# An antibody Fv against a Listeria DUF2577 protein

The starting design was an antibody Fv that rested loops from both its heavy chain (HC) and light chain (LC) against the target, a DUF2577 family protein from Listeria. All structures and binding effects here were inferred by computation, not observed.

Target: MKRQIQQIVMGIMQTSGSADFIPALVVSDTPLRIKIKDNDKLILEDEQLILSETVSEKALASGDSVMLGQLQGGQQFFVIDKIAR

Starting design: VH: DVQLQESGPSLVKPSQTLSLTCSVTGDSVSSGDWSWIRKFPGNRLEYMGYVFQDGKTGYNPSLKSRISITRDTSKNQYYLDLNSVTTEDTATYYCANTSKGYWGQGTLVTVSA VL: DIVLTQSPATLSVTPGNSVSLSCRASQSVGSYLHWYQQKSHESPRLLIKAASQLMSGIPSRFSGSGSGTDFTLSINSVETEDFGMYFCQQYILSPLTFGGGTKLEIK

Here is the predicted structure of the unmutated complex.
């Protein structure tokens, strides 16, 4: 009983896709491209990136460090803000 | 000093492929974004597409089935191929790195029988 | 596609006077907007990056302002070398798009 419940919960957790905070680097600003740290092959652009009004007014530049929030479904990332330190 | 120079034919017949070369000096095509932009008669500018430092490309959807942008890092060049051209593709073609503000001088390509 | 509408289409000015050129976006572009100058028989020249950042080598009489959907390029005390075309360009979303341009000409 307990083990079967644990296996069901673990399965739901693995398939639901939890939110995560992911450090990233701006690698291009025209257009904006952001590379997730530790993954040189995963570069995000366009509709994959969601900018708040505050972040969009900052005009992120190549070399900036940012924190991303990965949205459910794994296809879109919210750009939370620049990382000052 | 960074310089971009377009080269290729000035006249192309309809249905052929327009092929242009951008030669870059003073910077590396392996770093940053390298784009093709064209200006139609009447001063309308159209962003055609880019090749990024990792070799990834992005194309204007209006051209996606016809356009190919490639590069040769050993020659420090990148290229435009535009297939199946019509007279509506007559324009001045620029290579550019728009984030750094670099533009070639432009080359007029006329599509005519 | 994000449409950029520049106004006026043509602006006639006497050298020494100041002018403002407008660029309006069909949706917010934040500060992701460039301004270019293109003189006759020349390639575009980047004047202002990111709405307000004056490029190195560009005279200080040029300035940019605005964010979101409304942007202005200002030229204080226009000089004869400033006549030509001015374009805005958004770079927040692909495809990158340009405005239709404003022609600055001698009055």

Numbering runs sequentially along each chain. Binder residues carry HC or LC, and all others are the target's.

The HC faced Val27, Ser28, Arg33, Ile43 and Glu45. The LC covered Asp29 to Pro31, Asp46, Leu51 and the stretch from Ser56 to Leu60. Each mutant was built from and compared with the incumbent, the best design so far.

## The light-chain loops and CDR-H3

The first mutant combined LC Tyr32 to Thr with LC Leu96 to Lys. The tyrosine, in CDR-L1, had lain against Leu51, Ser56 and Ala59 and hydrogen-bonded to the Leu60 backbone. The leucine, in CDR-L3, had touched Pro31. Predicted affinity fell sharply, and the starting design stayed. No reliable pose emerged, though losing a broad ring and placing a charge beside proline could both be costly.

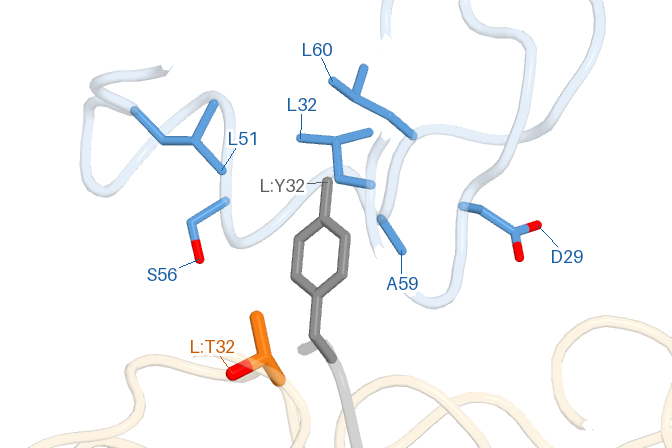
LC Tyr32 to Thr near Leu51, Ser56, Ala59 and Leu60, with the old side chain gray, the new one orange and target residues blue. Only one of the repeated predictions is pictured each time, with dashes for its possible hydrogen bonds; a bond that most other predictions lack is treated as absent in the text.

HC Ser99 to Thr changed a CDR-H3 residue that had only grazed Asp29 and Thr30. Modelled binding rose, and this mutant became the incumbent. The threonine hydrogen-bonded to the Thr30 backbone, while LC Tyr32 gained a bond to the Val55 backbone and LC Ser31 lost its packing against Glu57. The added methyl may have helped seat the hydroxyl.

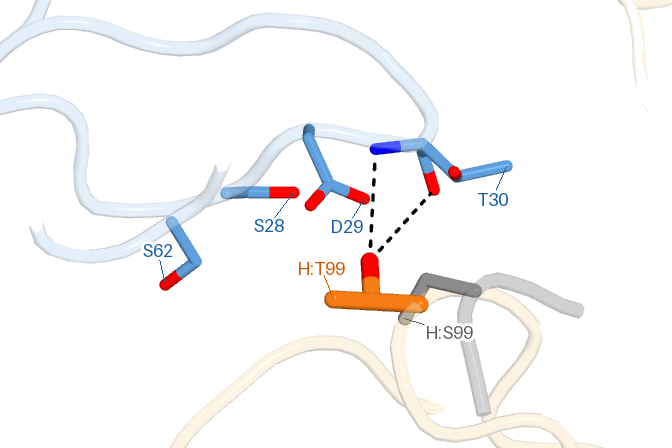
HC Ser99 to Thr beside Ser28, Asp29, Thr30 and Ser62.

Next door, HC Thr98 to Leu replaced a residue that had touched Thr30 and hydrogen-bonded to its backbone. The model suggested higher affinity, and the mutation was kept. Leucine gave up the bond but still lay against Thr30, and HC Thr99 now pressed against Asp29. A snug nonpolar fit was apparently worth more than that hydrogen bond.

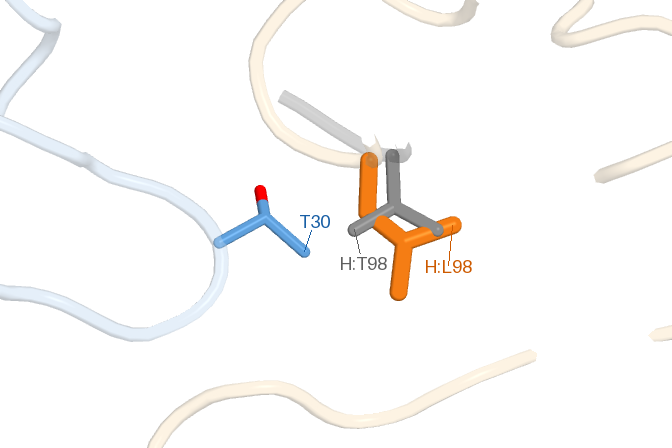
HC Thr98 to Leu beside Thr30.

The next mutant joined LC Tyr32 to Phe, LC Tyr91 to Asn and LC Ser94 to Val. LC Tyr32 had bonded to the Val55 and Leu60 backbones, LC Tyr91 had covered Asp29 and Thr30, and LC Ser94 had bonded to Asp46. The computed affinity was flagged as far lower, so the incumbent held. Phenylalanine and valine still touched the target but made none of the old hydrogen bonds. Asparagine's new bonds to Asp29 and Thr30 apparently did not compensate, though no single mutation could be blamed.

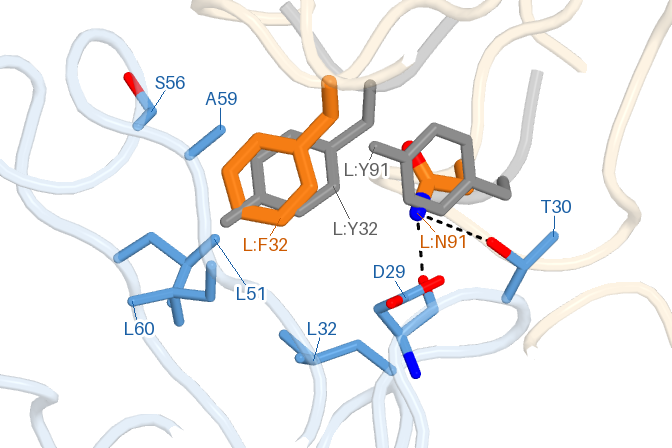
LC Tyr32 to Phe and LC Tyr91 to Asn among Asp29, Thr30, Leu51, Ser56 and Leu60.

## CDR-H1, CDR-L1 and CDR-L3

HC Asp33 to Glu lengthened a CDR-H1 residue that had bonded to Ser28 and formed a salt bridge with Arg33. The target was predicted to find this a looser partner, and it was set aside. Glutamate kept both interactions and reached Pro31, but LC Ser94 lost its backbone bond to Asp46. The extra length may have nudged the pose.

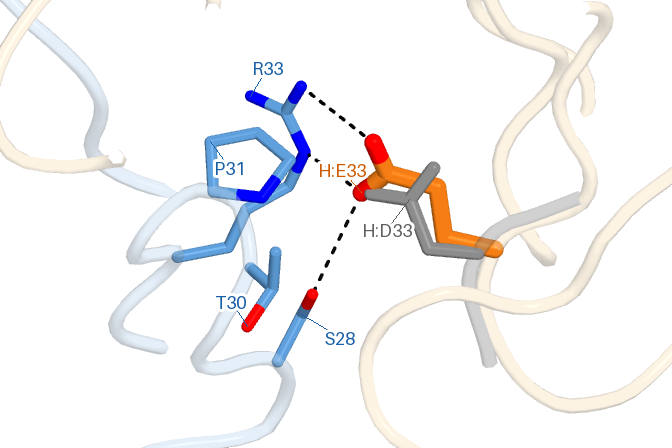
HC Asp33 to Glu near Ser28, Thr30, Pro31 and Arg33.

LC Ser31 to Leu altered a residue that had bonded backbone to backbone with Ser56 and also to the Glu57 backbone. This form gripped less tightly in the model and was dropped. Leucine kept the Ser56 bond and spread across Glu57, Lys58 and Ala59, but lost the Glu57 bond. A bulky hydrocarbon probably suited this charged patch poorly.

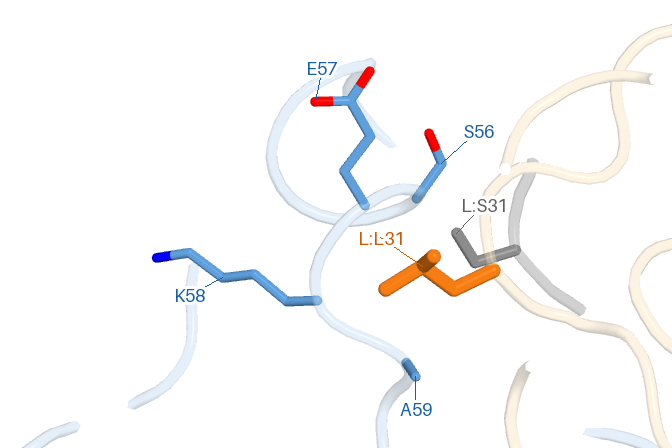
LC Ser31 to Leu beside Ser56, Glu57, Lys58 and Ala59.

LC Leu93 to His exchanged a side chain that had rested on Asp46. Affinity was expected to stay about the same, and the incumbent remained. Histidine hardly reached Asp46, while LC Ile92 picked up Leu32. The leucine's contact seemed to matter little.

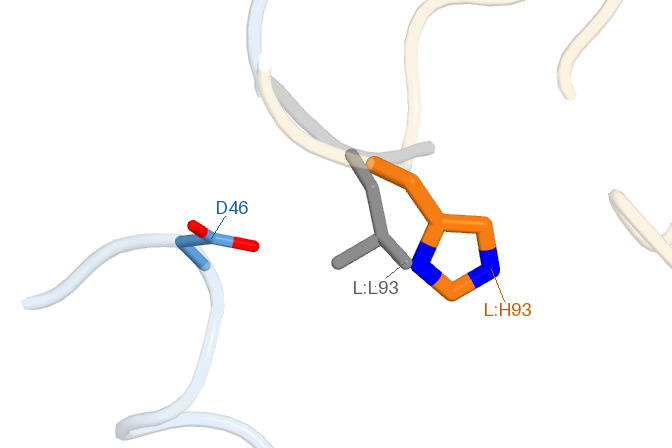
LC Leu93 to His beside Asp46.

## Around Thr30, Arg33 and Asp46

HC Leu98 to Phe, HC Thr99 to Lys and LC Ser94 to Asn came together. HC Leu98 had touched Thr30, HC Thr99 had by now bonded to Ser28 and the Asp29 and Thr30 backbones, and LC Ser94 had held Asp46. Predicted binding dropped steeply, and none was kept. Lysine abandoned those bonds and merely brushed Ser62, a plausible cause. Phenylalanine still touched Thr30, while asparagine reached Pro31 and bonded to Asp46 but lost the backbone bond.

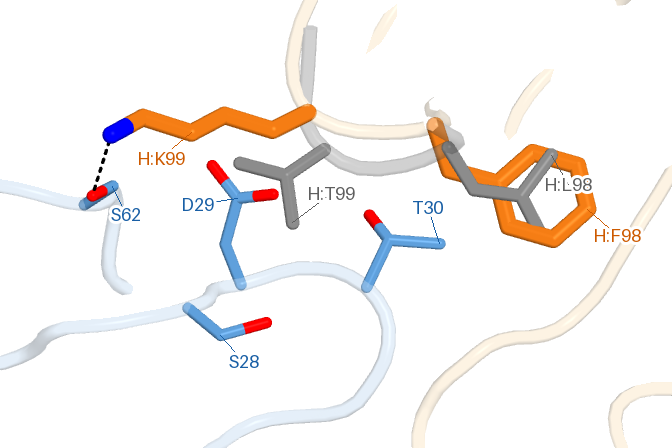
HC Thr99 to Lys and HC Leu98 to Phe near Ser28, Asp29, Thr30 and Ser62.

In CDR-H2, HC Tyr50 to Met removed a ring that had leaned on Arg33 and hydrogen-bonded to it and Glu45. The model put affinity far lower, leaving the incumbent in place. Methionine only skimmed Thr30 and Pro31. Arg33 traded its salt bridge with HC Asp33 for one with HC Asp54 and lay near the like-charged HC Lys56, while HC Phe52 slipped off Val27 and Ile43. The tyrosine had probably organized this whole patch.

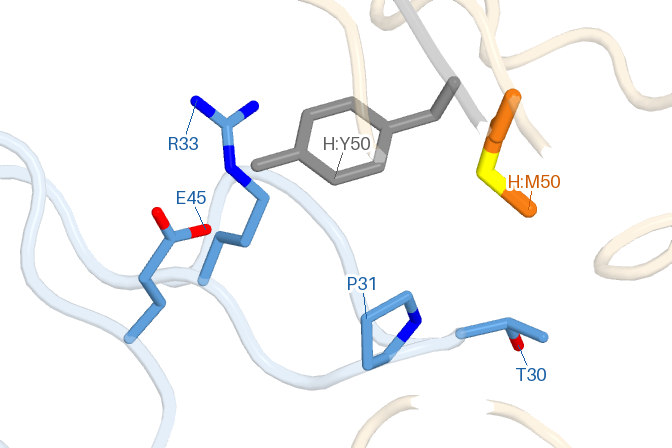
HC Tyr50 to Met near Thr30, Pro31, Arg33 and Glu45.

LC Leu93 to Lys was paired with LC Ser94 to Thr. The leucine had touched Asp46, and the serine had bonded to it through both side chain and backbone. The pair was flagged for higher predicted affinity and carried forward. Lysine scarcely met Asp46, whereas threonine kept the bonds and added packing against Pro31 and Asp46. That made threonine the likelier contributor, although it was never tested alone.

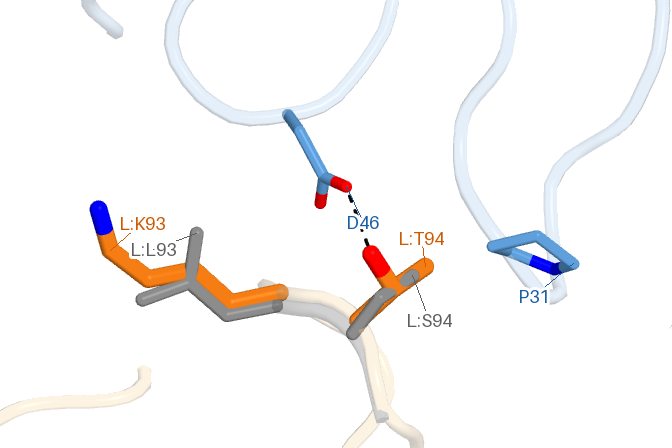
LC Ser94 to Thr and LC Leu93 to Lys near Pro31 and Asp46.

## The heavy-chain loops and their light-chain neighbors

The next mutant combined HC Asp33 to Leu, HC Gln53 to Leu and LC Ser31 to Ala. The aspartate had engaged Ser28 and Arg33, the glutamine had made no lasting contact, and the serine had bonded to Ser56 and Glu57. The model made this a tighter partner, and it became the incumbent. HC Leu33 settled against Ser28 and Pro31, HC Leu53 reached Asp40 and Ile43, and LC Ala31 kept the Ser56 bond while touching Glu57. Together, the new packing apparently outweighed the lost Arg33 salt bridge and a lost bond between HC Tyr50 and Glu45.

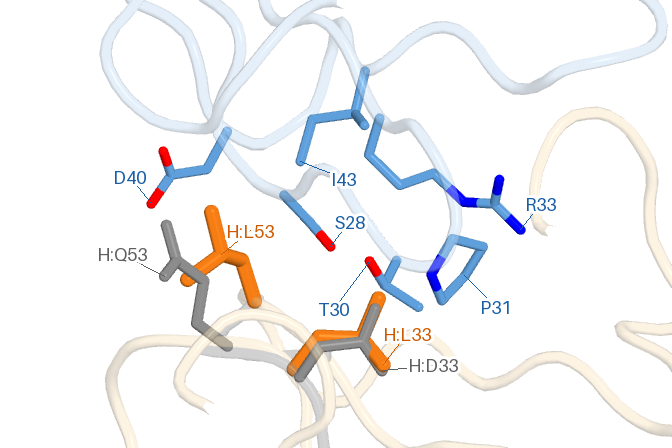
HC Asp33 to Leu and HC Gln53 to Leu among Ser28, Pro31, Arg33, Asp40 and Ile43.

HC Leu53 to Gln, HC Thr99 to Ser and LC Lys93 to Leu restored starting residues. HC Leu53 had touched Asp40 and Ile43, HC Thr99 had gripped Ser28 to Thr30, and LC Lys93 had grazed Asp46. The computed grip loosened, and the reversions were discarded. LC Leu93 regained Asp46, but glutamine found no stable contact, and HC Lys56 lost its salt bridge to Glu45. Serine kept threonine's hydrogen bonds without its packing against Asp29, hinting that the methyl itself mattered.

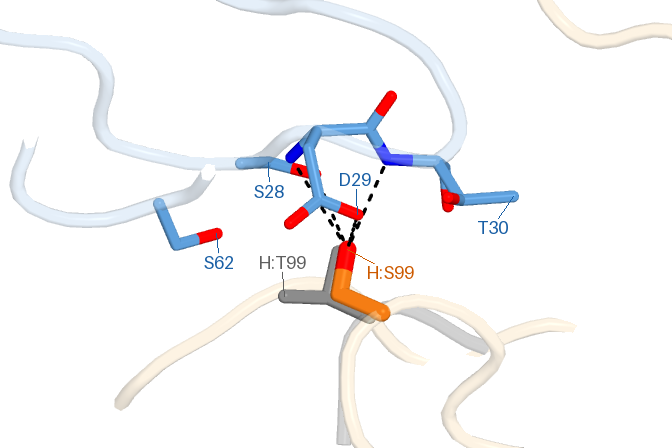
HC Thr99 to Ser beside Ser28, Asp29, Thr30 and Ser62.

HC Leu33 to Phe enlarged the side chain resting on Ser28 and Pro31. Affinity was predicted to decrease greatly, so leucine stayed. The ring added contact with Arg33, but HC Phe52 lost Ser28 and Arg33, and HC Leu53 lost Ile43. It probably crowded its neighbors off the target.

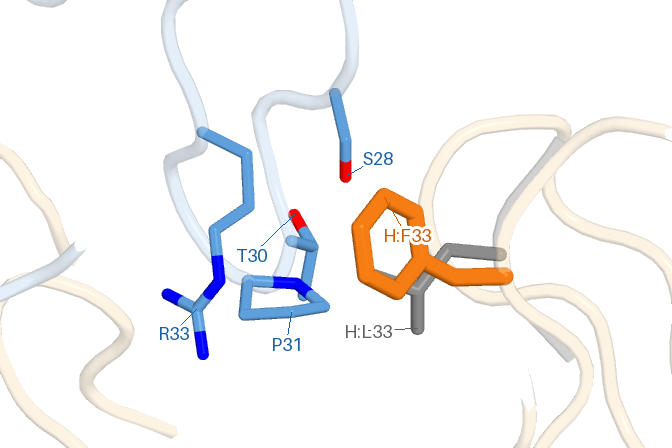
HC Leu33 to Phe near Ser28, Thr30, Pro31 and Arg33.

HC Leu98 to Ile, HC Thr99 to Ile and LC Tyr91 to Val changed residues that had closed around Asp29 and Thr30. Modelled binding fell far below the incumbent's, and the mutant was dropped. It gave no dependable pose, so contacts could not explain the result, though it had shed both a bonding hydroxyl and an aromatic ring.

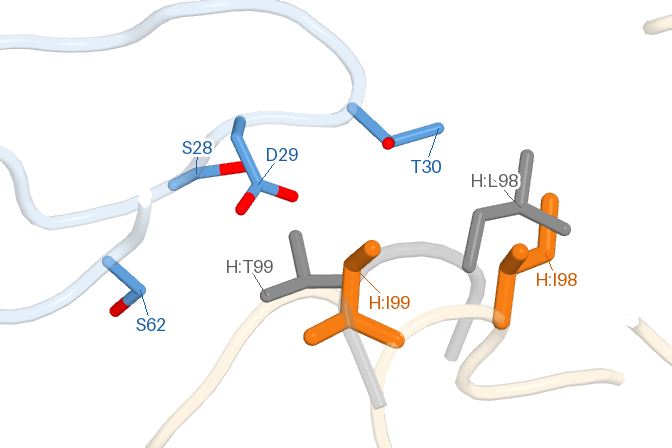
HC Thr99 to Ile and HC Leu98 to Ile near Ser28, Asp29, Thr30 and Ser62.

HC Leu53 to Asn came with LC Ala31 to Glu. The leucine had covered Asp40 and Ile43, and the alanine had met Ser56 and Glu57. The model suggested much lower affinity, and the incumbent stood. Again the pose was uncertain. Lost nonpolar contact and repulsion from Glu57 were both possible causes.

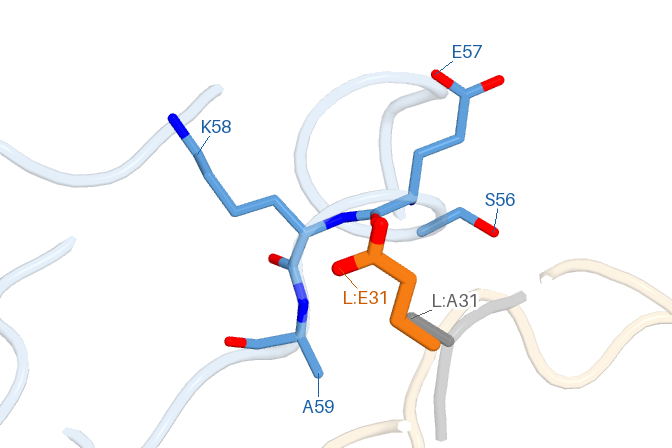
LC Ala31 to Glu, laid onto the earlier design's pose, beside Ser56, Glu57, Lys58 and Ala59.

## The resulting interface

The best design carried HC Leu33, HC Leu53, HC Leu98, HC Thr99, LC Ala31, LC Lys93 and LC Thr94. It had a confidently modelled interface and was predicted to bind far better than the start.

Final design: VH: DVQLQESGPSLVKPSQTLSLTCSVTGDSVSSGLWSWIRKFPGNRLEYMGYVFLDGKTGYNPSLKSRISITRDTSKNQYYLDLNSVTTEDTATYYCANLTKGYWGQGTLVTVSA VL: DIVLTQSPATLSVTPGNSVSLSCRASQSVGAYLHWYQQKSHESPRLLIKAASQLMSGIPSRFSGSGSGTDFTLSINSVETEDFGMYFCQQYIKTPLTFGGGTKLEIK

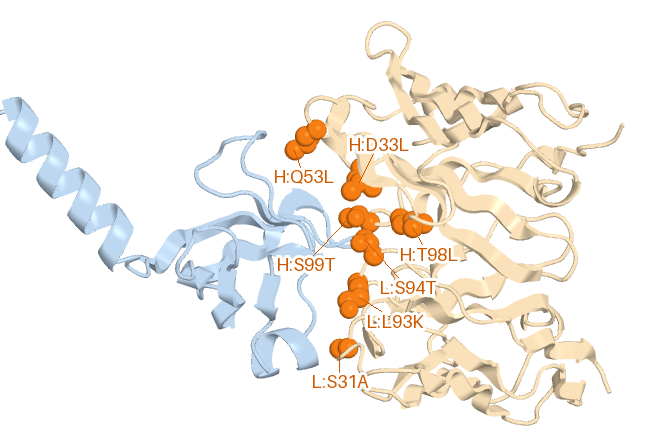
The final complex, with the target pale blue, the binder pale orange and side chains that differ from the start as orange spheres.

The predictions favored a close fit around the target's Ser28 to Pro31, with leucines at HC 33 and HC 98 and threonine at HC 99, supported by LC His34, LC Tyr91 and LC Leu96. They favored HC Tyr50 against Arg33, HC Phe52 and HC Leu53 over Ile43, and LC Tyr32 against Leu51 and the Val55 and Leu60 backbones. Asp46 suited a small hydroxyl-bearing residue at LC 94, LC 31 did best small, and LC 93 seemed tolerant. The salt bridges from HC Lys56 to Glu45 and LC Lys49 to Asp29 remained, though neither was tested.

The predictions argued against glutamate or phenylalanine at HC 33, bulk at LC 31 and methionine at HC 50. Less certainly, since these changes came in groups, they also disfavored replacing the LC tyrosines or removing the hydroxyls at HC 99 and LC 94.